# Editing a minibinder against a putative fatty-acid–CoA ligase

Our target is a putative long-chain-fatty-acid–CoA ligase from Pentapetalae.

Target sequence: MKVIDRKKNIFKLSQVEYVAVESIESKYLQCPLITSIWVYGNSFESFLVAVVVPERKALEDWAAEHHLTDGYKSLCQNMKARKYILDELNSMGQKQQVCAPFEGFELLKAVHLEPNPFDIERDLMTPTFKLKRPLLLKYYKDRVEKLYSEAKGGKV

Starting binder: SYKRRLKKMKRTLKKYEKDPYLKLQLIKRIRILLYEIDNGEGDSPSFKRQVDQYYKIFIELIQ

The two are predicted to dock like this:
């Protein structure tokens, strides 16, 4: 049981674990490599996935250090970049006790890197930067389904 | 200039102690826009709308 959320946006994973996605998102937002994150789970899955907007400068600096010449939008499709962001978020989450006391279920199994900020004009976010979760799910439904498929096949 | 406005907003936000969630979100967004200026990308209608939008949010926050 996670006590930070007052039961809002709480759901039960298929392995009987309750997840407070807003609390998880707030902790991940401390990560300097990202600008925004939307964490998704549902009762038919045993793990979480996310759509992440990278911090563009940080991602491009990392890419240059690793001899990747892709531009930012292409980097968001690059599997090494996805793994880098995923690994850094999960490492940060373990340090900030995102996974306490149960190991693993609050960590992310796969991420999609979205190059465009979640914005108010596309009605994905309020002016106070609160996520509009039903609209995000409607917008990213196919991507979320693909993330779950890829994660079960061993991809990020 | 947009660059001066964004830098002033960021400096002011760093000293602001209320509403840490909104502060964090604004600082992250301002950093993106400043980086776009530095890359020569700070002239699109989308960029201008975002600057104006975040400025409105900033003004509401510091009031």
């Amino acid at each position: 049981m996670k006590v930070i959320d007052r039961k809002k946006n709480i759901f039960k994973l298929s392995q009987v674990e309750y997840v407070a996605v807003e609390s998880i998102e707030s902790k991940y937002l401390q990560c300097p490599l990202i600008t925004s994150i939307w964490v998704y789970g549902n009762s038919f899955e045993s793990f979480l996935v996310a759509v992440v907007v990278p911090e563009r400068k940080a991602l491009e600096d990392w890419a240059a250090e690793h001899h990747l010449t892709d531009g930012y939008k292409s980097l968001c499709q690059n599997m090494k970049a996805r793994k880098y962001i995923l690994d850094e978020l999960n490492s940060m989450g373990q340090k900030q006790q995102v996974c306490a006391p149960f190991e693993g279920f609050e960590l992310l199994k796969a991420v999609h890197l979205e190059p465009n900020p979640f914005d108010i004009e596309r009605d994905l976010m309020t002016p106070t930067f609160k996520l509009k979760r039903p609209l995000l799910l409607k917008y990213y439904k196919d991507r979320v389904e693909k993330l779950y498929s890829e994660a079960k096949g061993g991809k990020v | 200039s947009y660059k001066r406005r964004l830098k002033k907003m960021k400096r002011t936000l760093k000293k602001y102690e209320k509403d840490p969630y909104l502060k964090l979100q604004l600082i992250k967004r301002i950093r993106i826009l400043l980086y776009e200026i530095d890359n020569g990308e700070g002239d699109s209608p989308s960029f201008k709308r975002q600057v104006d939008q975040y400025y409105k949010i900033f003004i509401e926050l510091i009031q």

Every structure and every change in binding here is a computed prediction, and none has been confirmed by measurement.

## Y21W/R49Y/Y54F

Relative to the starting binder, our first reference, Y21W/R49Y/Y54F is predicted to bind worse. In the reference, binder Tyr21 on helix 2 rests against target Leu29, Phe129 and Lys130 and hydrogen-bonds to the Phe129 backbone. The bulkier tryptophan only grazes that patch.

On helix 3, replacing Arg49 removes a salt bridge to target Glu121, and Phe54 skims target Phe129 where Tyr54 sat against it. The whole binder shifts, and its Glu41 loses a salt bridge to target Arg56. We cannot divide the blame among the edits, and we keep none.

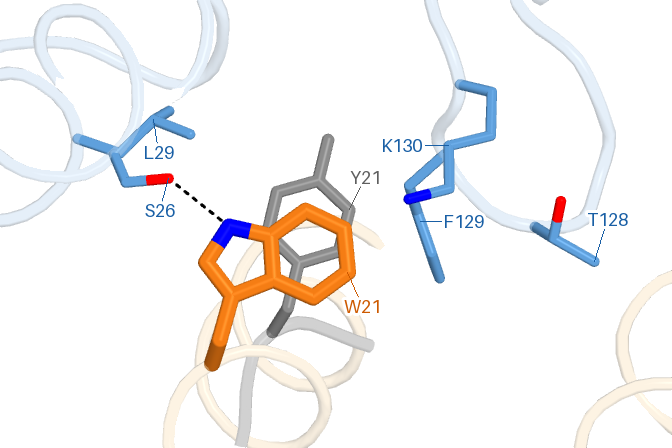
Y21W beside target Leu29, Phe129 and Lys130, with the old side chain gray, the new one orange and target residues blue. Here and below, any dashes link polar atoms that lie close in one sampled model; the discussion ignores those that don't recur across predictions.

## Q50F

Next comes Q50F, predicted to be about level with the reference. Binder Gln50 on helix 3 has no steady partner, while phenylalanine leans on target Asp119. Binder Gln25 also gains a hydrogen bond to the target's Phe129 backbone. An aromatic ring is a poor match for a carboxylate, which may be why the added contact buys so little. The reference stays.

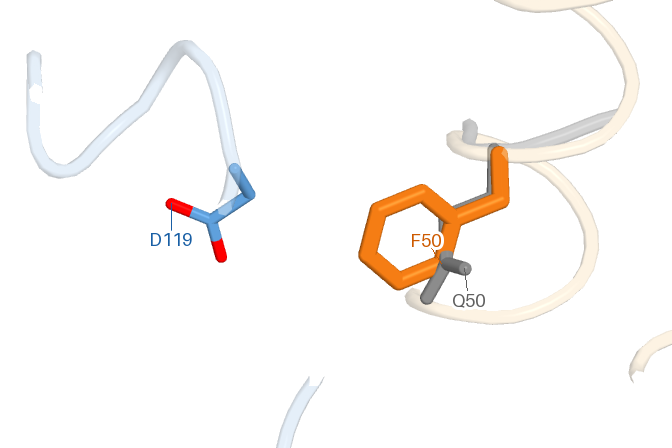
Q50F with target Asp119.

## K28I/Y35R/I57A

The K28I/Y35R/I57A design shows greatly reduced predicted binding. It cannot be placed reliably on the target, so we can only look at what it gives up.

Binder Lys28 on helix 2 hydrogen-bonds to the target backbone at Leu29, Cys31 and Ile34, which an isoleucine side chain cannot do. Binder Tyr35 lies against target Arg56, Lys57 and Glu60, where arginine might be repelled by the positive charges. Binder Ile57 covers target Pro127 and Phe129, probably beyond alanine's reach. Any of these could matter, and we drop the set.

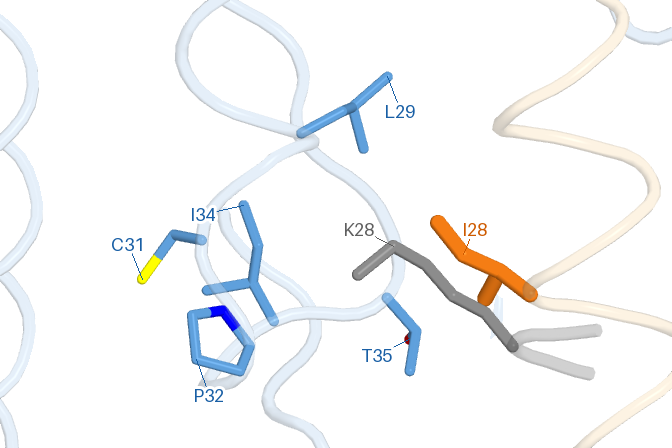
K28I with target Leu29, Cys31, Pro32, Ile34 and Thr35.

## Q25W

Carrying Q25W, the binder is expected to bind far worse than the reference. Gln25 on its helix 2 sits against target Phe129, and with tryptophan there, no dependable arrangement of the complex emerges. This time a single edit is responsible. A reasonable inference is that the space is too tight for an indole ring, so glutamine stays.

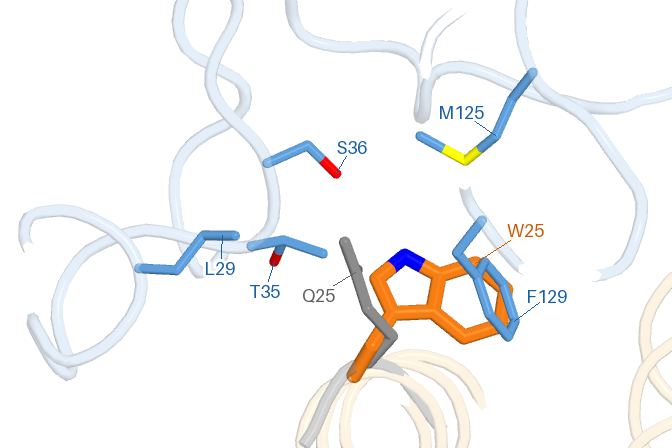
Q25W laid onto the reference's pose, with target Leu29, Thr35, Ser36, Met125 and Phe129.

## Y21L

On helix 2, Y21L in the binder strengthens predicted binding. Tyrosine's contacts with target Leu29, Phe129 and Lys130 disappear, hydrogen bond included, and leucine settles against target Ser26.

Now look one helical turn along. Binder Gln25 gains contact with target Leu29 and a hydrogen bond to the Phe129 backbone. That bond also appears with Q50F, to no benefit, so it is unlikely to be the whole story. Perhaps the smaller hydrophobic side chain lets the helix seat more comfortably. This design becomes the reference.

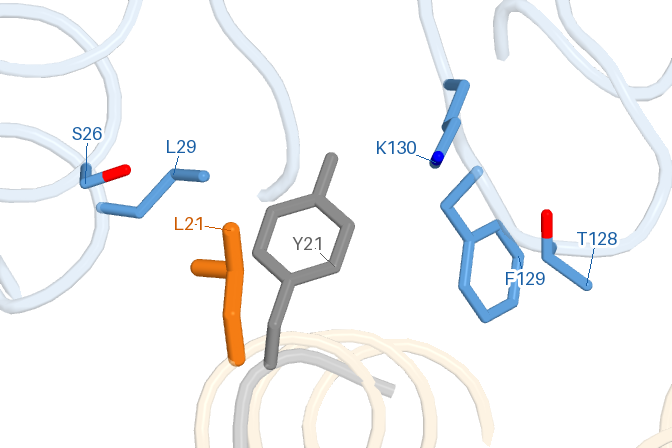
Y21L with target Ser26, Leu29, Thr128, Phe129 and Lys130.

## Y35E

The Y35E design's modelled binding falls short of the reference. Binder Tyr35, further along helix 2, lies against target Arg56 and Lys57 and hydrogen-bonds to Glu60. Glutamate gives up those contacts and puts a negative charge near target Glu55.

Binder Ile32 picks up target Pro117, but the losses elsewhere include the salt bridge from binder Glu41 to target Arg56. Repulsion and the missing ring probably both contribute, and we keep tyrosine.

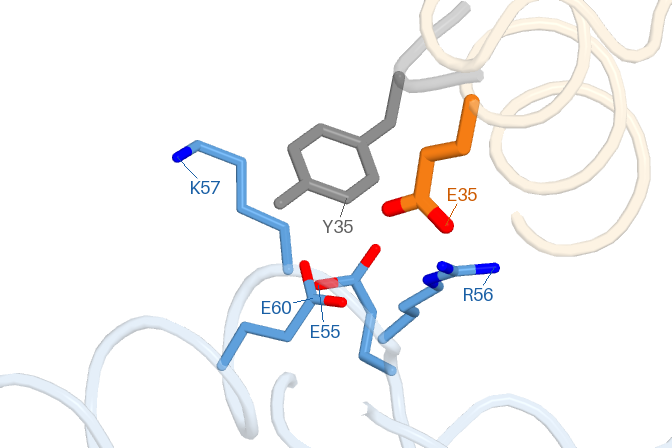
Y35E with target Glu55, Arg56, Lys57 and Glu60.

## L21R/L22H/K28R

Relative to the reference, L21R/L22H/K28R is predicted to bind far worse. Binder Arg21 only brushes target Ser26, while His22 keeps leucine's contacts with target Thr128 and Phe129. Binder Arg28 still bonds to the target backbone at Leu29, but no longer at Cys31 or Ile34. Binder Leu24 and Gln25 also come away from target Leu29.

Arginine preserves the charge, yet its broad, flat tip may not fit where lysine's compact one does. The accompanying edits prevent a firm conclusion, and none is carried forward.

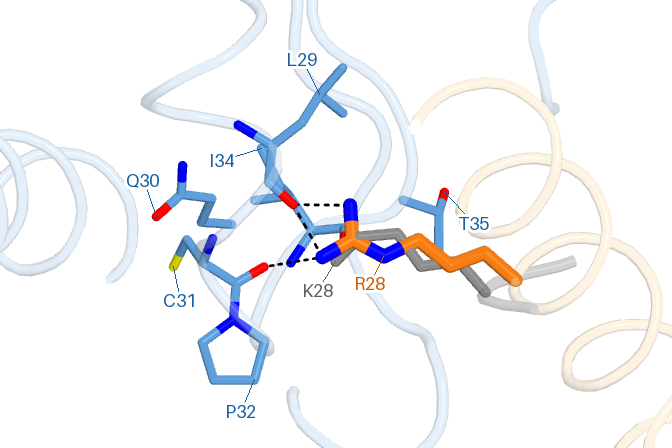
K28R with target Leu29, Gln30, Cys31, Pro32, Ile34 and Thr35.

## R29Q/I32V/S46R

Next comes R29Q/I32V/S46R, predicted to bind more tightly than the reference. On the binder's helix 2, Gln29 rests on target Phe129 as arginine did, and Val32, like isoleucine, hardly reaches target Thr35 and Glu55. On helix 3, Arg46 just reaches target Glu121, where serine had no partner.

A positive charge near that acid could help. But binder Gln25 loses its hydrogen bond to target Phe129, and binder Ile57 loses contact with the same residue, so the contacts do not really explain the gain. All three edits enter the new reference together.

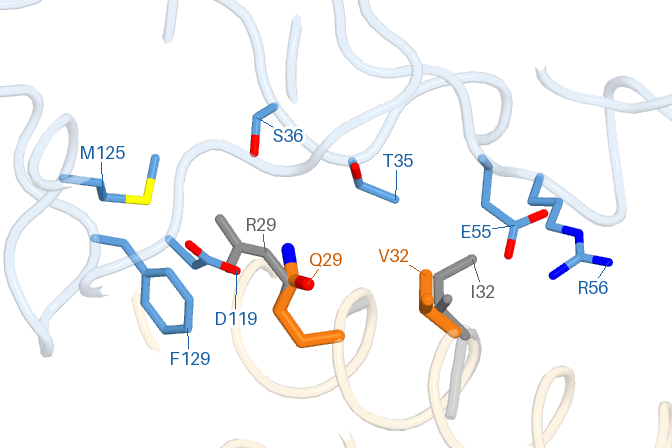
R29Q and I32V with target residues including Thr35, Ser36, Glu55 and Phe129.

## S1G/Q50K/Q53N

The S1G/Q50K/Q53N design shows essentially unchanged predicted binding. The binder's first residue has no steady contact either way. Its Gln50, which in this reference hydrogen-bonds to target Asp119, becomes a lysine that forms a salt bridge there. Binder Asn53 trades glutamine's contact with target Ile120 for packing and a backbone hydrogen bond at Pro127.

Meanwhile, binder Leu22 loses target Thr128, and binder Ile57 moves from target Pro127 to Phe129. Gains and losses may cancel, and the reference stands.

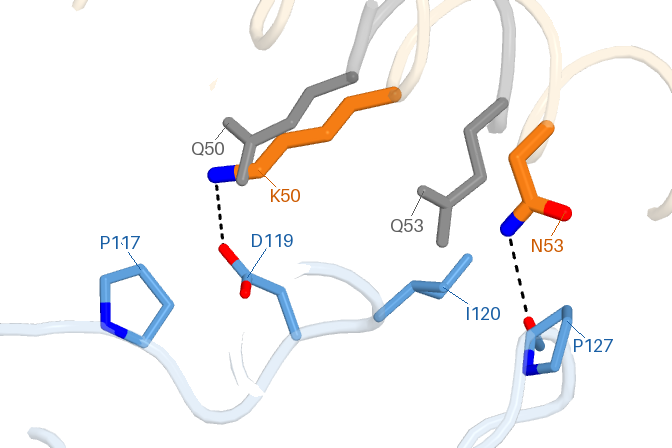
Q53N and Q50K with target Pro117, Asp119, Ile120 and Pro127.

## Q53N

Carrying Q53N alone, the binder is expected to bind much like the reference. The shorter amide on helix 3 still lies against target Ile120. The bond to target Pro127 does not reappear, which suggests that asparagine alone is not enough to secure it. We keep glutamine.

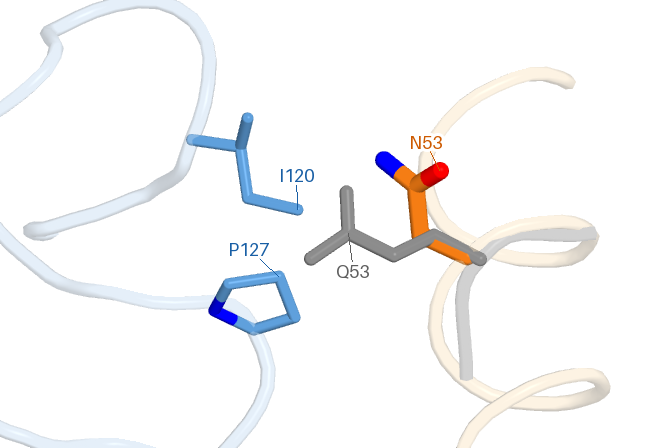
Q53N with target Ile120 and Pro127.

## Y16N

In a loop of the binder, Y16N leaves predicted binding about where it is. Neither side chain engages the target steadily, which probably explains the tolerance. Binder Gln53 slips off target Ile120 at no evident cost. The edit is not retained.

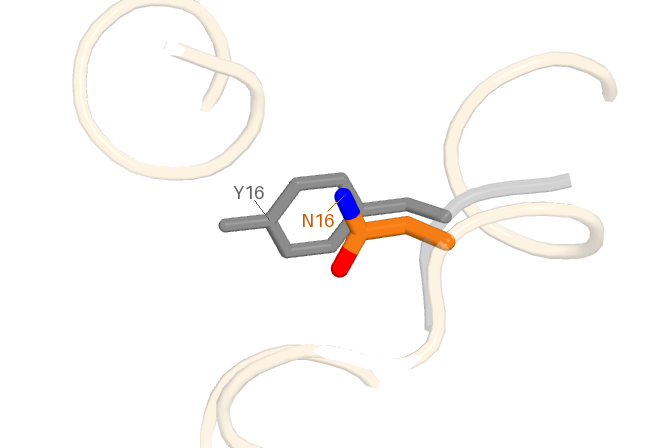
Y16N, with no target residue near enough to draw.

## Q53W

The Q53W design's computed binding parallels the reference. Where binder Gln53 meets only target Ile120, tryptophan spreads across Asp119, Ile120 and Pro127, and binder Leu21 adds contact with target Leu29. So this position seems to have room for a large ring, unlike binder position 25, but the extra coverage brings no clear advantage. The reference is unchanged.

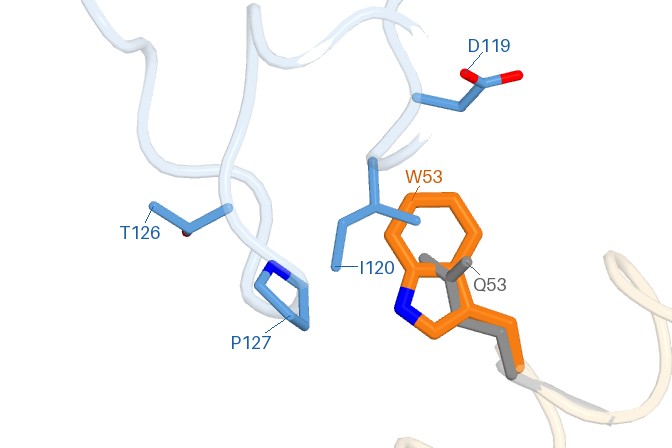
Q53W with target Asp119, Ile120, Thr126 and Pro127.

## K56S

Relative to the reference, K56S is predicted to bind about the same. Neither lysine nor serine at this spot on the binder's helix 3 makes lasting contact with the target, so the charge appears dispensable. We stay with the reference.

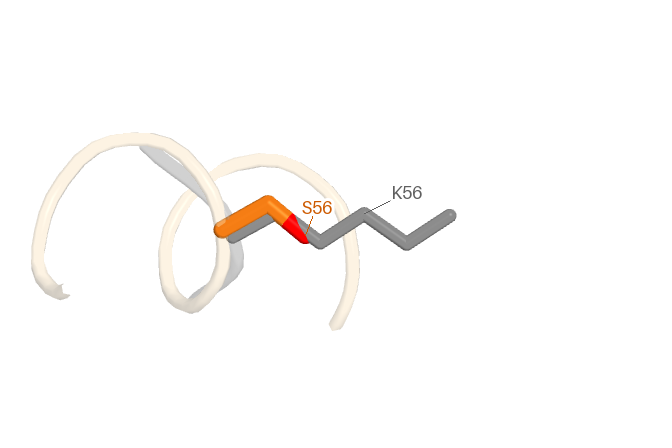
K56S, with no target residue close enough to show.

## L22A

Now take L22A, predicted to be hard to tell from the reference. Binder Leu22 on helix 2 lies against target Thr128 and Phe129, whereas alanine scarcely reaches Phe129. Binder Gln29 also leaves that ring, but binder Ile57 regains it, and binder Leu21 picks up target Leu29. The other side chains may be compensating. Leucine remains.

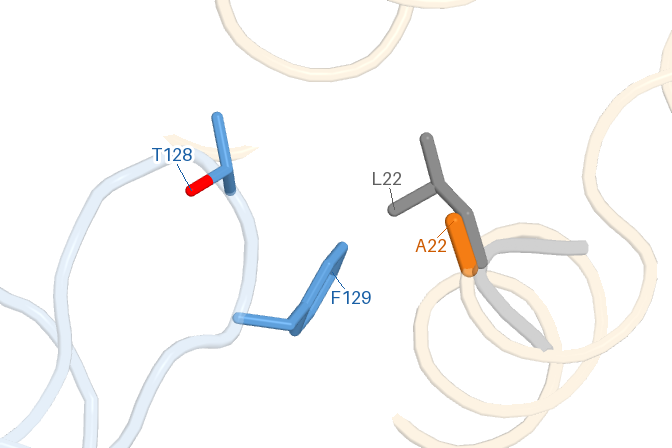
L22A with target Thr128 and Phe129.

## D52N

The D52N design shows little change in predicted binding. Binder Asp52 on helix 3 has no regular target partner, and neither does its neutral counterpart. Once again, binder Gln53 loses target Ile120 without apparent penalty. The reference holds.

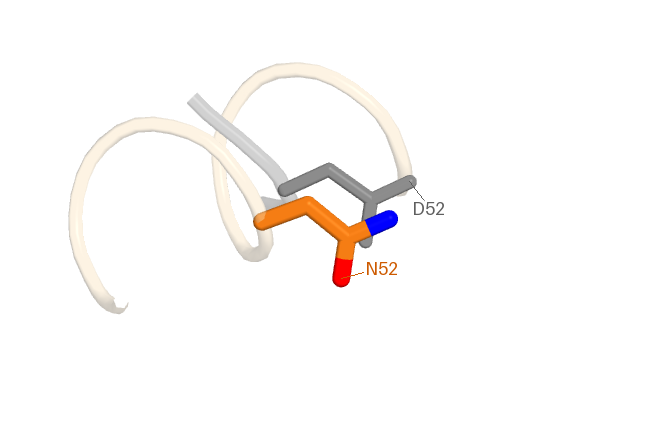
D52N, with no target residue within drawing range.

## L21Y/E41Q/R46L

Carrying L21Y/E41Q/R46L, the binder is expected to bind far worse than the reference. Its Tyr21 touches target Ser26 and Leu29 and recovers the hydrogen bond to the Phe129 backbone, but this reverses an edit that helped on its own. In the binder's loop, Gln41 loses glutamate's salt bridge to target Arg56, and on helix 3, Leu46 loses arginine's light contact with target Glu121.

Removing both charges plausibly adds to the damage, although neither edit is tested alone. We discard the set.

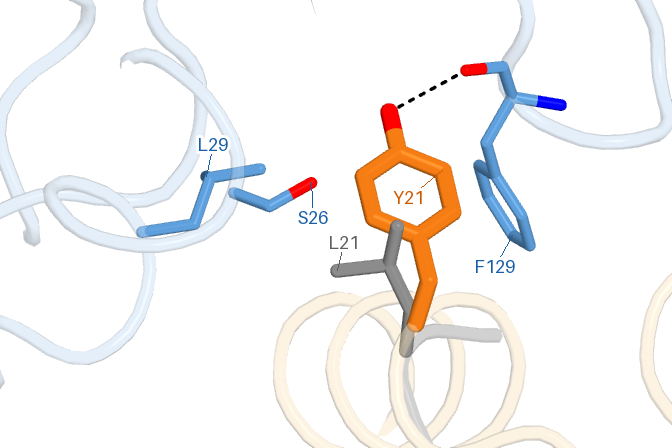
L21Y with target Ser26, Leu29 and Phe129.

## Y21L/R29Q/I32V/S46R

The best design overall carries Y21L/R29Q/I32V/S46R. It is predicted to bind far better than the starting binder, and its interface is modelled with confidence.

Final binder: SYKRRLKKMKRTLKKYEKDPLLKLQLIKQIRVLLYEIDNGEGDSPRFKRQVDQYYKIFIELIQ

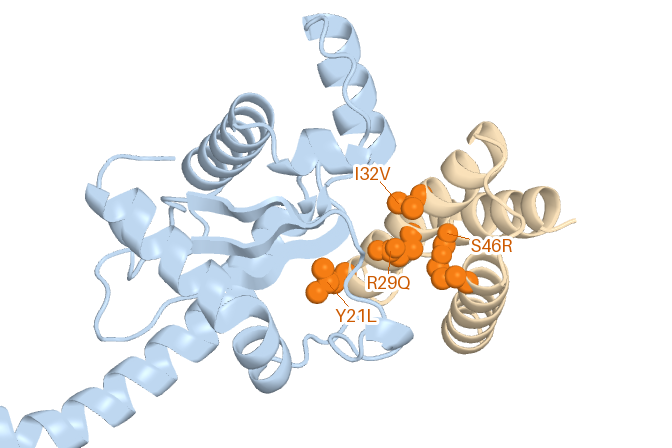
The whole final complex, with the target pale blue, the binder pale orange and side chains that differ from the start as orange spheres.

So what does this target want? The predictions favor a binder that surrounds target Phe129, here with Leu22, Gln25, Leu26 and Gln29 from helix 2 and Tyr54 from helix 3. They prefer leucine to tyrosine at binder position 21, and strongly prefer glutamine to tryptophan at 25.

They also favor keeping binder Lys28 against the target backbone, Tyr35 with its ring on target Arg56 and Lys57 and its hydroxyl at Glu60, and complementary charges: binder Glu41 facing target Arg56, and binder Arg46 and Arg49 near target Glu121. Of these, only Tyr35 is tested by a single edit. Likewise, binder Gln29, Val32 and Arg46 are supported only as a group.

The predictions argue against a bulky ring at binder position 25 and an acid at 35, next to target Glu55. They are largely indifferent to the edits tried at binder positions 1, 16, 22, 50, 52, 53 and 56, even those that add contacts. Side chains that fit along helix 2 appear to matter more than extra coverage around target Asp119 and Ile120.